User: The target is a ROS/MUCR transcriptional regulator protein from Paracoccaceae: MTKQDLIEAIEQFSRRSGIAPATVTGRAVANSRLYQRMKAGGSCTMDVAARVMAFIAANSPPATSANNTEHPHENAS

The starting antibody Fv, numbered sequentially along each chain, is: VH: EVQLVQSGAEVKKPGESLKISCKGSGYTLTVQFIGWVRQMPGKGLEWMGIILVSESFTRYSPSFQGQVTISADKSISTAYLQWSSLKASDTAMYYCARLGFSGTSFSFEIWGQGTMVTVSS VL: DIQMTQSPSTLSASVGDRVTITCRASQSISSYLAWYQQRPGKAPKLLIYKASNLQSGVPSRFSGSGSGTEFTLTISSLQPDDFATYYCQHTYFLGLLFTFGQGTKVEIK

The predicted pose of the binder on its target:
């Protein structure tokens, strides 16, 4: 997993949940500055990255949407 | 190097319980997602669920919710798949796999060798 | 739920042939798709992740393409070791859905 993979995961989760990226990393690893630092060229450890991904997984709603238009943003990737 | 080693083949009768294991090596210092996959004889692959080993977070495929229990023991880097009461239709090969990441795309990157479970009356 | 449908179910080909396998998703899945190879009696092996990225150690004759609802796996020049069954899989983590296609068996003539 790369830094860019983690940044993308945080951003996509933030858009779906409405939770700001700083709040995501603040709750996941007690570091509300992590997202902005990574955007500015900083890095994080594999352990930190895994903990952020664990937080995202635990707080992702099940894919039960009946509205197929929810996925058009993902097609642009 | 990460490896997944599964417990040995099982021959069981309907109604018996069973717990099979998937032990990882080479990744004990990081949080890992392990997925379980069923393959019935002559059939395709079916994902059963995933577990985040260190956090006890589990997510089941809708087809398997309530049918099996996925669990883990972080201290020995081991994930488990268990049945409280086996059925003949549980006869299958069971694989575990470690999930790899690419952004929000998760793929089953490293696979165990499989555990054959045979349930016959 | 998202259904993954592969075609063909079985194909026969000779060594050196170009082989194309199709996977269709019942809804758009962007590029959240992986391809696996399973040789007889063996565990599956990841070939392609995120629709078009070749997994480390996989020969360059394998390639993936597509996005949205239609995806292809191509073997540019079939080799004897490519006799296997191939599976596509939906891989969107935030949806927590990891559905496999039903498989495509490639038989060497």
């Amino acid at each position: 997993m790369t830094k860019q993979d983690l940044i993308e995961a945080i951003e996509q989760f933030s858009r779906r949940s409405g939770i700001a990226p700083a709040t995501v990393t603040g709750r996941a690893v007690a570091n509300s500055r992590l997202y902005q630092r990574m955007k500015a060229g900083g890095s994080c450890t594999m352990d930190v990255a895994a903990r952020v991904m664990a937080f995202i997984a635990a707080n992702s709603p099940p894919a039960t949407s009946a509205n197929n238009t929810e996925h058009p943003h993902e097609n642009a990737s | 190097e990460v490896q997944l080693v599964q417990s040995g083949a099982e021959v069981k009768k309907p109604g018996e319980s069973l717990k099979i294991s998937c032990k990882g090596s080479g990744y004990t210092l990081t949080v890992q997602f392990i997925g379980w996959v069923r393959q019935m004889p002559g059939k395709g692959l079916e994902w059963m669920g995933i577990i985040l080993v260190s956090e006890s977070f589990t997510r089941y495929s809708p087809s398997f919710q309530g049918q099996v229990t996925i669990s883990a023991d972080k201290s020995i880097s081991t994930a488990y798949l268990q049945w409280s009461s086996l059925k003949a239709s549980d006869t299958a090969m069971y694989y575990c796999a470690r999930l790899g990441f690419s952004g929000t795309s998760f793929s089953f990157e490293i696979w165990g060798q499989g555990t054959m479970v045979t349930v016959s009356s | 739920d998202i259904q993954m449908t592969q075609s063909p179910s079985t194909l026969s080909a000779s060594v050196g042939d170009r082989v194309t396998i199709t996977c269709r998703a019942s809804q758009s899945i962007s590029s959240y798709l992986a391809w696996y190879q399973q040789r007889p009696g063996k565990a599956p092996k990841l070939l392609i992740y995120k629709a078009s990225n070749l997994q480390s150690g996989v020969p360059s004759r394998f390639s993936g393409s597509g996005s949205g609802t239609e995806f292809t796996l191509t073997i540019s020049s079939l080799q004897p070791d490519d006799f296997a069954t191939y599976y596509c899989q939906h891989t969107y983590f935030l949806g927590l859905l990891f559905t496999f296609g039903q498989g495509t068996k490639v038989e060497i003539k």

Model: Every structure here is modelled, and every effect on binding is a computational judgment of that modelled interface, not a measurement.

User: In the starting template, VH Phe101 rests on target Met1, and the VH Gly103 backbone hydrogen-bonds to Asp5. What does VH F101V + G103A do?

Model: It ranks lower. No reliable pose emerges, so the contacts cannot say why.

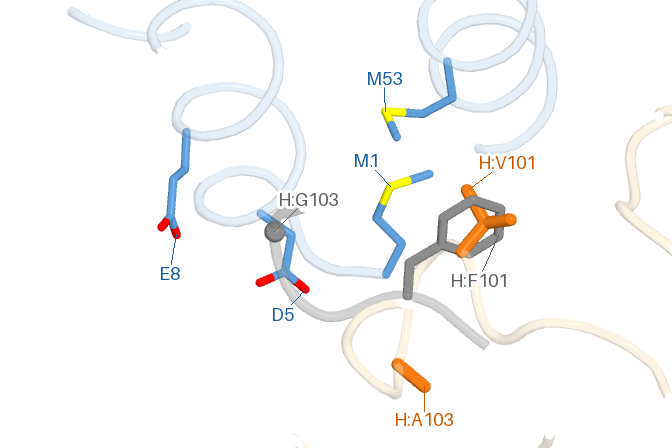
VH F101V + G103A is overlaid on the template pose near target Met1 and Asp5, with old side chains gray, new ones orange and target residues blue. Only one of the repeated predictions is pictured each time, with dashes for its possible hydrogen bonds; the text goes by what most predictions agree on, which may be fewer bonds.

User: VH Phe33 grazes target Met53 and Ala57, while VL Leu97 contacts Ala63. How about VH F33L + VL L97F?

Model: This is expected to hurt. Its placement is also uncertain, leaving the cause open.

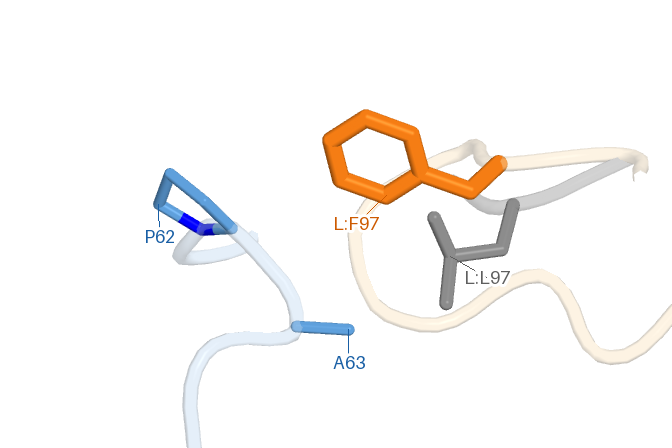
VL L97F is overlaid on the template pose beside target Pro62 and Ala63.

User: And VL L96D + L97F? Leu96 brushes target Ala57 and Ser60, and Leu97 meets Ala63.

Model: It ranks far lower, without a dependable pose. A charge beside nonpolar Ala57 could be costly, but that is conjecture.

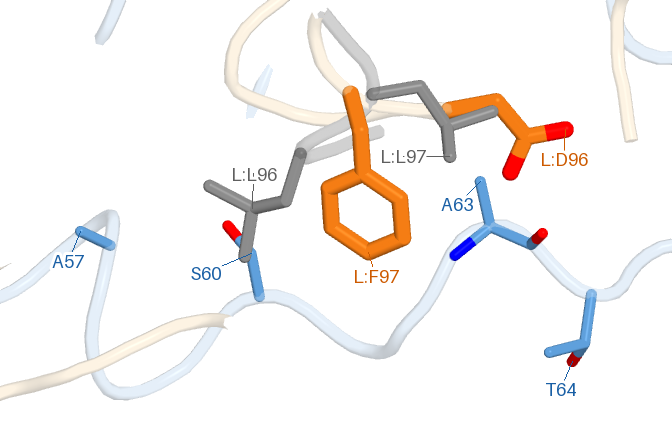
VL L96D + L97F is overlaid on the template pose near target Ala57, Ser60 and Ala63.

User: What about VH V31Y + VL L97E, where the old residues touch target Ala50 and Ala63, respectively?

Model: This is predicted to strengthen binding greatly and becomes the template. The pose shifts, and VH Tyr31 spans target Met46, Asp47 and Ala50, while VL Glu97 has no stable partner. The ring probably covers helix surface beyond valine's reach, though neither substitution is tested alone.

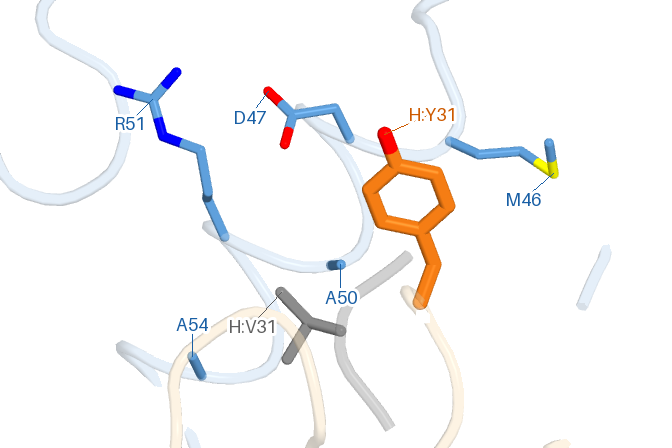
VH V31Y is shown with target Met46, Asp47 and Ala50.

User: VH Phe57 now covers target Ala57 and Ala58; VH Phe101 touches Met1, Asp5, Ala9 and Met53; VL Ser30 meets His73. What of VH F57I + F101N + VL S30T?

Model: The design ranks far lower. VH Ile57 moves to target Ala54, VL Thr30 loses His73, and VH Asn101 only skims Thr2 and Asp5. A small polar amide likely cannot replace a ring lying against two methionines.

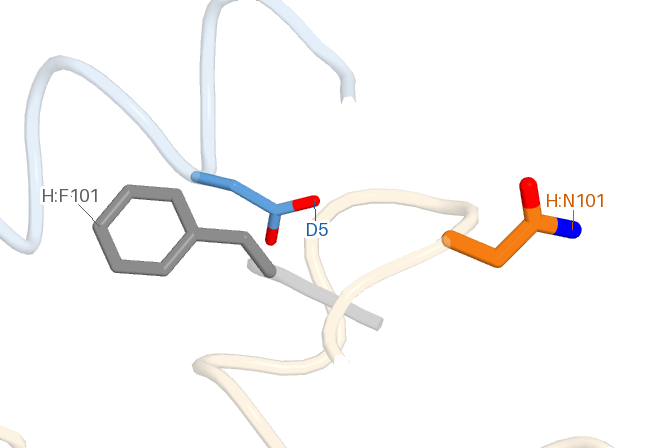
VH F101N is shown near target Asp5, with the template overlaid on the new pose.

User: How does VL S30H + F93W + L94A fare? Ser30 touches target His73; Phe93 touches Ala9, Gln12 and Ile56; Leu94 touches Gln12, Phe13 and Arg16.

Model: It is expected to hurt badly. VL His30 adds a hydrogen bond to the target's Glu74 backbone and VL Trp93 reaches Met53, but VL Ala94 hardly engages. Losing leucine's packing plausibly outweighs those gains.

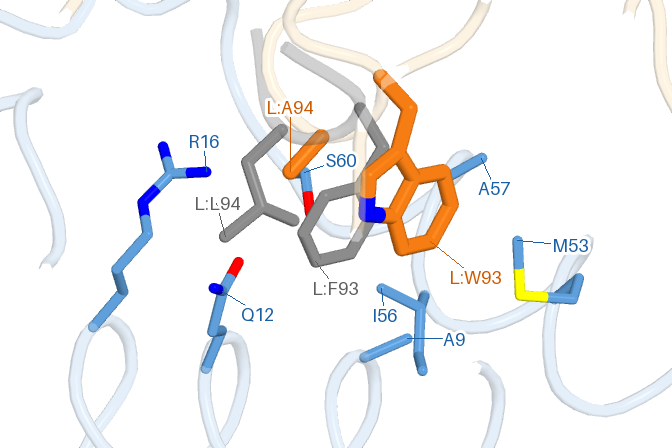
VL F93W + L94A is shown with target Gln12, Arg16, Met53 and Ile56.

User: Consider VL S28T + S30T + L96F. Ser28 has no regular partner, Ser30 meets target His73, and Leu96 meets Ala57.

Model: The prediction is much weaker binding. VL Phe96 touches target Ala57 and Ser60, but neither threonine holds a contact, and VH Glu55 leaves Arg51. The bulkier ring may disturb the fit elsewhere.

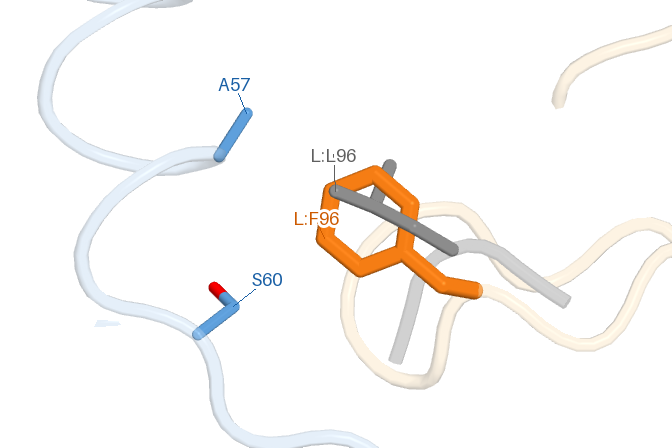
VL L96F is shown with target Ala57 and Ser60.

User: What about VH F33S + S54R + F101M? Phe33 grazes target Met53, Ser54 grazes Ala50, and Phe101 covers Met1, Asp5, Ala9 and Met53.

Model: It ranks far lower and has no trustworthy pose. Removing two aromatic rings is a possible cause.

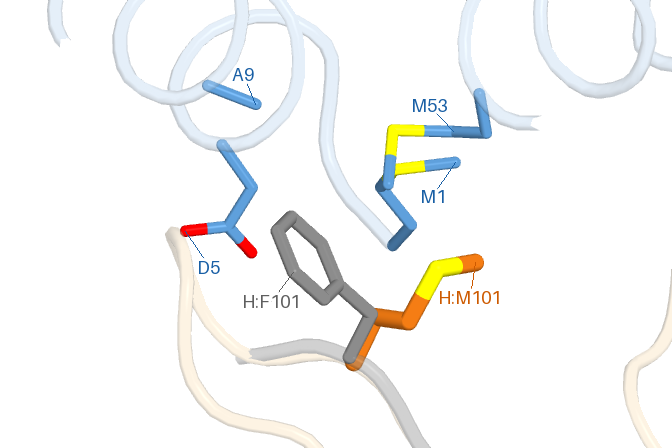
VH F101M is overlaid on the template pose near target Met1, Ala9 and Met53.

User: VL Tyr92 hydrogen-bonds to target Gln12 and touches Pro72, and VL Leu96 rests on Ala57. What does VL Y92F + L96I do?

Model: The pair is predicted to be very harmful. VL Phe92 lies against target Arg16 and Pro72 but lacks the hydroxyl for Gln12, and VL Ile96 scarcely reaches Ala57. These losses may contribute, though their shares are unclear.

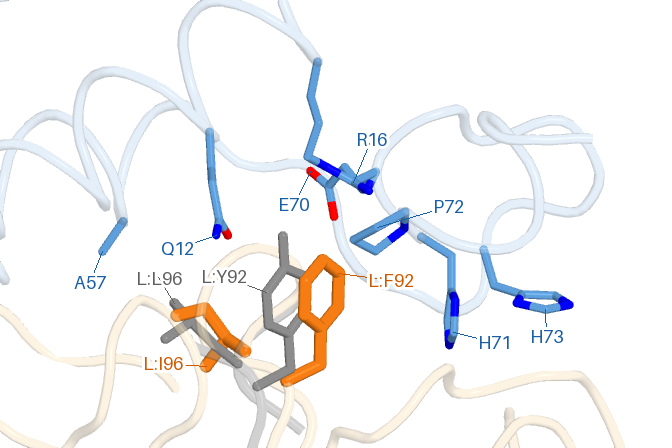
VL Y92F + L96I is shown with target Gln12, Arg16, Ala57 and Pro72.

User: And VH L52S + F57V + VL L96I? VH Leu52 touches target Ala50 and Ala54, VH Phe57 touches Ala57 and Ala58, and VL Leu96 touches Ala57.

Model: This ranks higher, and all three carry into the template. VH Ser52 only brushes target Ala54, VH Val57 meets Ala54 and Ala58, and VL Ile96 meets Ser60. VH Phe33 now settles on Met53, Ala54 and Ala57, so smaller neighbors may let it approach this alanine-rich helix.

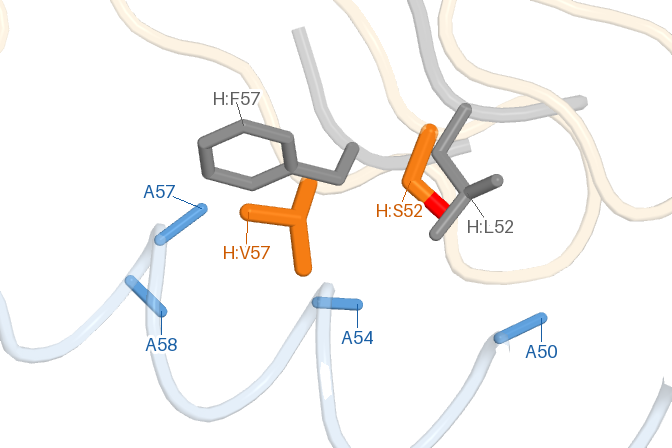
VH L52S + F57V is shown with target Ala50, Ala54, Ala57 and Ala58.

User: VH Arg59 hydrogen-bonds to the target backbone at Ala57, Ser60 and Pro61, and VL Ile96 touches Ser60. How about VH R59F + VL I96V?

Model: It is expected to weaken binding sharply. In a shifted pose, VH Phe59 lies on target Ala57 and Ala58, and VL Val96 just grazes Ala57. Arginine probably suits the exposed carbonyls at the helix end, to which phenylalanine cannot donate hydrogen bonds.

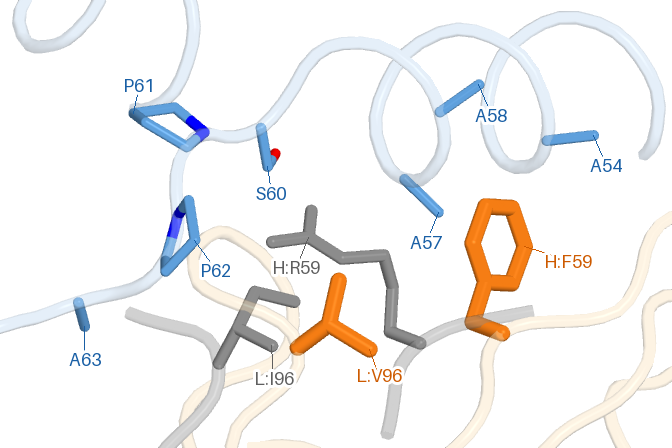
VH R59F + VL I96V is shown with target Ala57, Ala58, Ser60 and Pro61.

User: What of VH Y31L + G103M + VL Y92A? VH Tyr31 covers target Met46, Asp47 and Ala50; VH Gly103 bonds to Asp5; VL Tyr92 contacts Gln12, Arg16 and Pro72.

Model: It ranks lower. The pose moves, yet both VH positions keep their partners. VL Ala92 holds none, making that missing ring a likely cause.

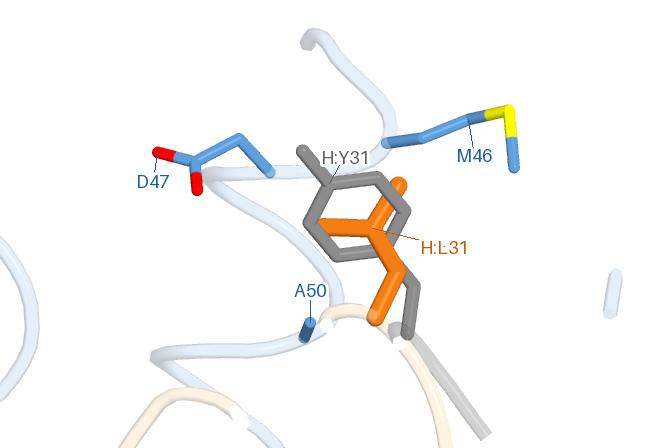
VH Y31L is shown with target Met46, Asp47 and Ala50.

User: And VL S30G + Y92R + I96L? Ser30 touches target His73; Tyr92 touches Gln12, Arg16 and Pro72; Ile96 touches Ser60.

Model: This is predicted to be harmful. VL Leu96 adds target Ala57, but VL Gly30 loses His73, and VL Arg92 sits near Arg16, where the positive charges presumably repel.

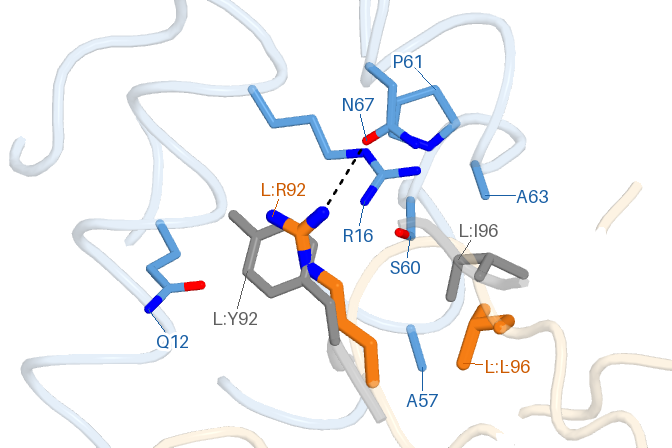
VL Y92R + I96L is shown with target Gln12, Arg16, Ala57 and Ser60.

User: VH Thr104 touches target Glu8 and Ala9 and, like VL Tyr92, hydrogen-bonds to Gln12. VH Phe106 has no lasting contact. What does VH T104V + F106I + VL Y92F do?

Model: It is expected to help and becomes the template. The pose shifts: VH Val104 sits on target Ala9 and Gln12, VL Phe92 lies against Arg16, VL Phe93 gains Ile56, and VH Ile106 stays unengaged. Nonpolar packing may compensate for both lost hydrogen bonds. Since VL Y92F also appears in a much lower-ranking design, its value may depend on context.

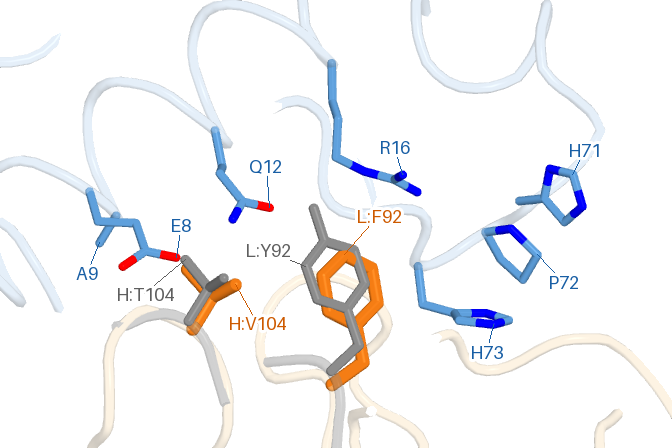
VH T104V + VL Y92F is shown with target Ala9, Gln12 and Arg16.

User: How about VH Y31W + F101P? Tyr31 spans target Met46, Asp47 and Ala50, and Phe101 touches Met1 and Met53.

Model: That ranks far lower. The binder shifts, VH Trp31 moves to target Met1, Leu6 and Ala49, and VH Pro101 keeps only Met1. Tryptophan may be too large for tyrosine's site, and proline may distort the loop.

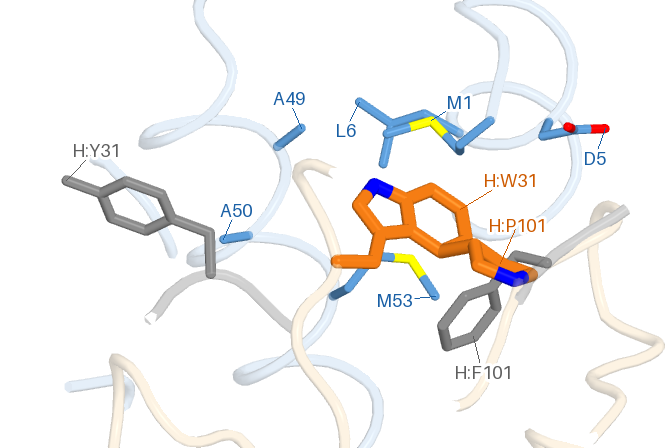
VH Y31W + F101P is shown near target Met1, Leu6, Ala49 and Met53, with the template overlaid on the new pose.

User: VH Tyr27 brushes target Met46, while VH Glu55 touches Arg51 and Ala54 near the like-charged Asp47. What about VH Y27M + E55I?

Model: It is predicted to be harmless but no improvement, so the template stays. VH Met27 has no firm contact, and VH Ile55 keeps target Arg51 and Ala54, suggesting that packing matters more there than charge.

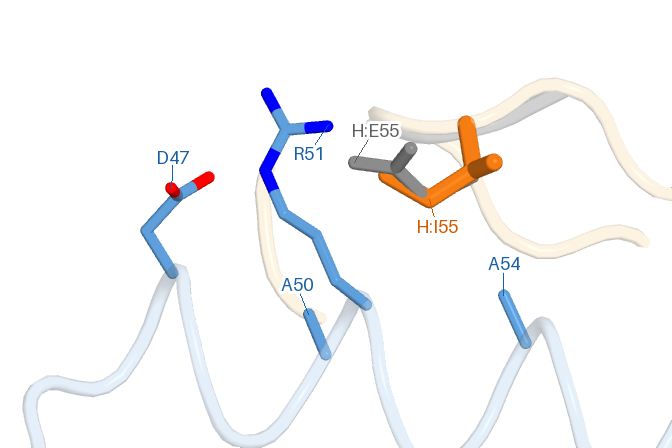
VH E55I is shown with target Asp47, Arg51 and Ala54.

User: And VH G103Q + VL L94F? VH Gly103 bonds to target Asp5, and VL Leu94 lies on Gln12, Phe13 and Arg16.

Model: The design ranks lower. VH Gln103 keeps the backbone bond and adds target Glu8, and VL Phe94 adds Ala9 and Ile56, though VL Ile96 loses Ser60. The contacts do not clearly explain the drop.

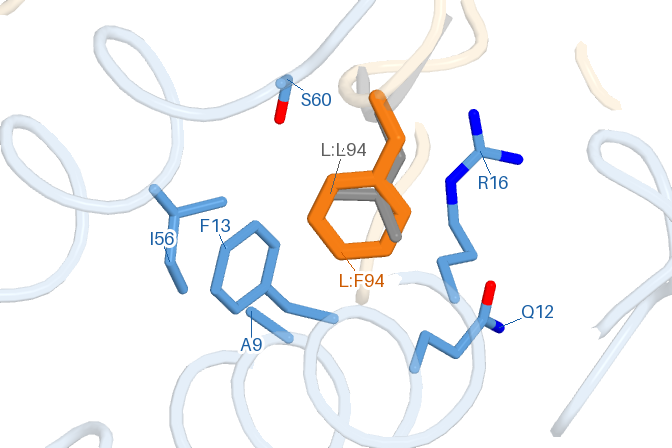
VL L94F is shown with target Ala9, Gln12, Phe13, Arg16 and Ile56.

User: What does VH Y31V + S54D + VL E97S do? VH Tyr31 covers target Met46, Asp47 and Ala50, VH Ser54 lies near Ala50, and VL Glu97 has no steady partner.

Model: It is predicted to weaken binding. The pose shifts, VH Val31 only skims tyrosine's patch, VH Asp54 approaches target Asp47, and VL Ser97 stays unengaged. Reduced packing and charge repulsion are both plausible causes.

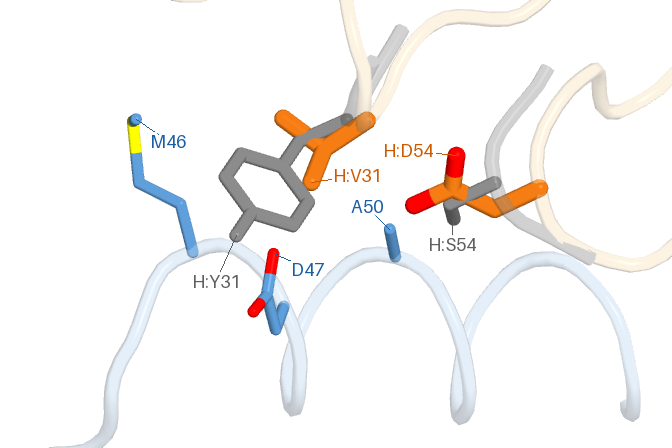
VH Y31V + S54D is shown with target Met46, Asp47 and Ala50.

User: Which design is best overall?

Model: The template carrying VH V31Y + L52S + F57V + T104V + F106I and VL Y92F + L96I + L97E ranks far above the start, with a confidently modelled interface: VH: EVQLVQSGAEVKKPGESLKISCKGSGYTLTYQFIGWVRQMPGKGLEWMGIISVSESVTRYSPSFQGQVTISADKSISTAYLQWSSLKASDTAMYYCARLGFSGVSISFEIWGQGTMVTVSS VL: DIQMTQSPSTLSASVGDRVTITCRASQSISSYLAWYQQRPGKAPKLLIYKASNLQSGVPSRFSGSGSGTEFTLTISSLQPDDFATYYCQHTFFLGIEFTFGQGTKVEIK

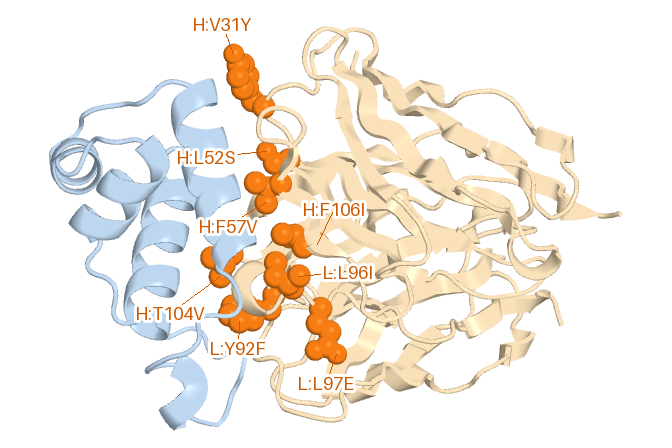
The final complex shows the target in pale blue, the binder in pale orange and side chains that differ from the start as orange spheres.

User: What does this target want from a binder?

Model: The predictions favor mostly nonpolar packing on its helices, though grouped substitutions leave individual credit uncertain. In VH, they favor Tyr31 over target Met46, Asp47 and Ala50, Phe33 and Phe101 around Met53, and compact residues at 52 and 57 beside Ala54. In VL, they favor Phe93 against target Met53, Ile56 and Ala57, Leu94 against Gln12, Phe13 and Arg16, an uncharged ring at 92 beside Arg16, and Ile96 by Ser60. VH Val104 suits target Ala9 and Gln12.

The retained hydrogen bonds join VH Arg59 to the target's Ala57 and Ser60 backbone, the VH Gly103 backbone to Asp5, and VL Tyr32 to Gln12. The predictions discourage replacing VH Phe33, Arg59, Phe101 or Gly103, resizing VL Leu94, or adding positive charge beside target Arg16 or further negative charge beside Asp47.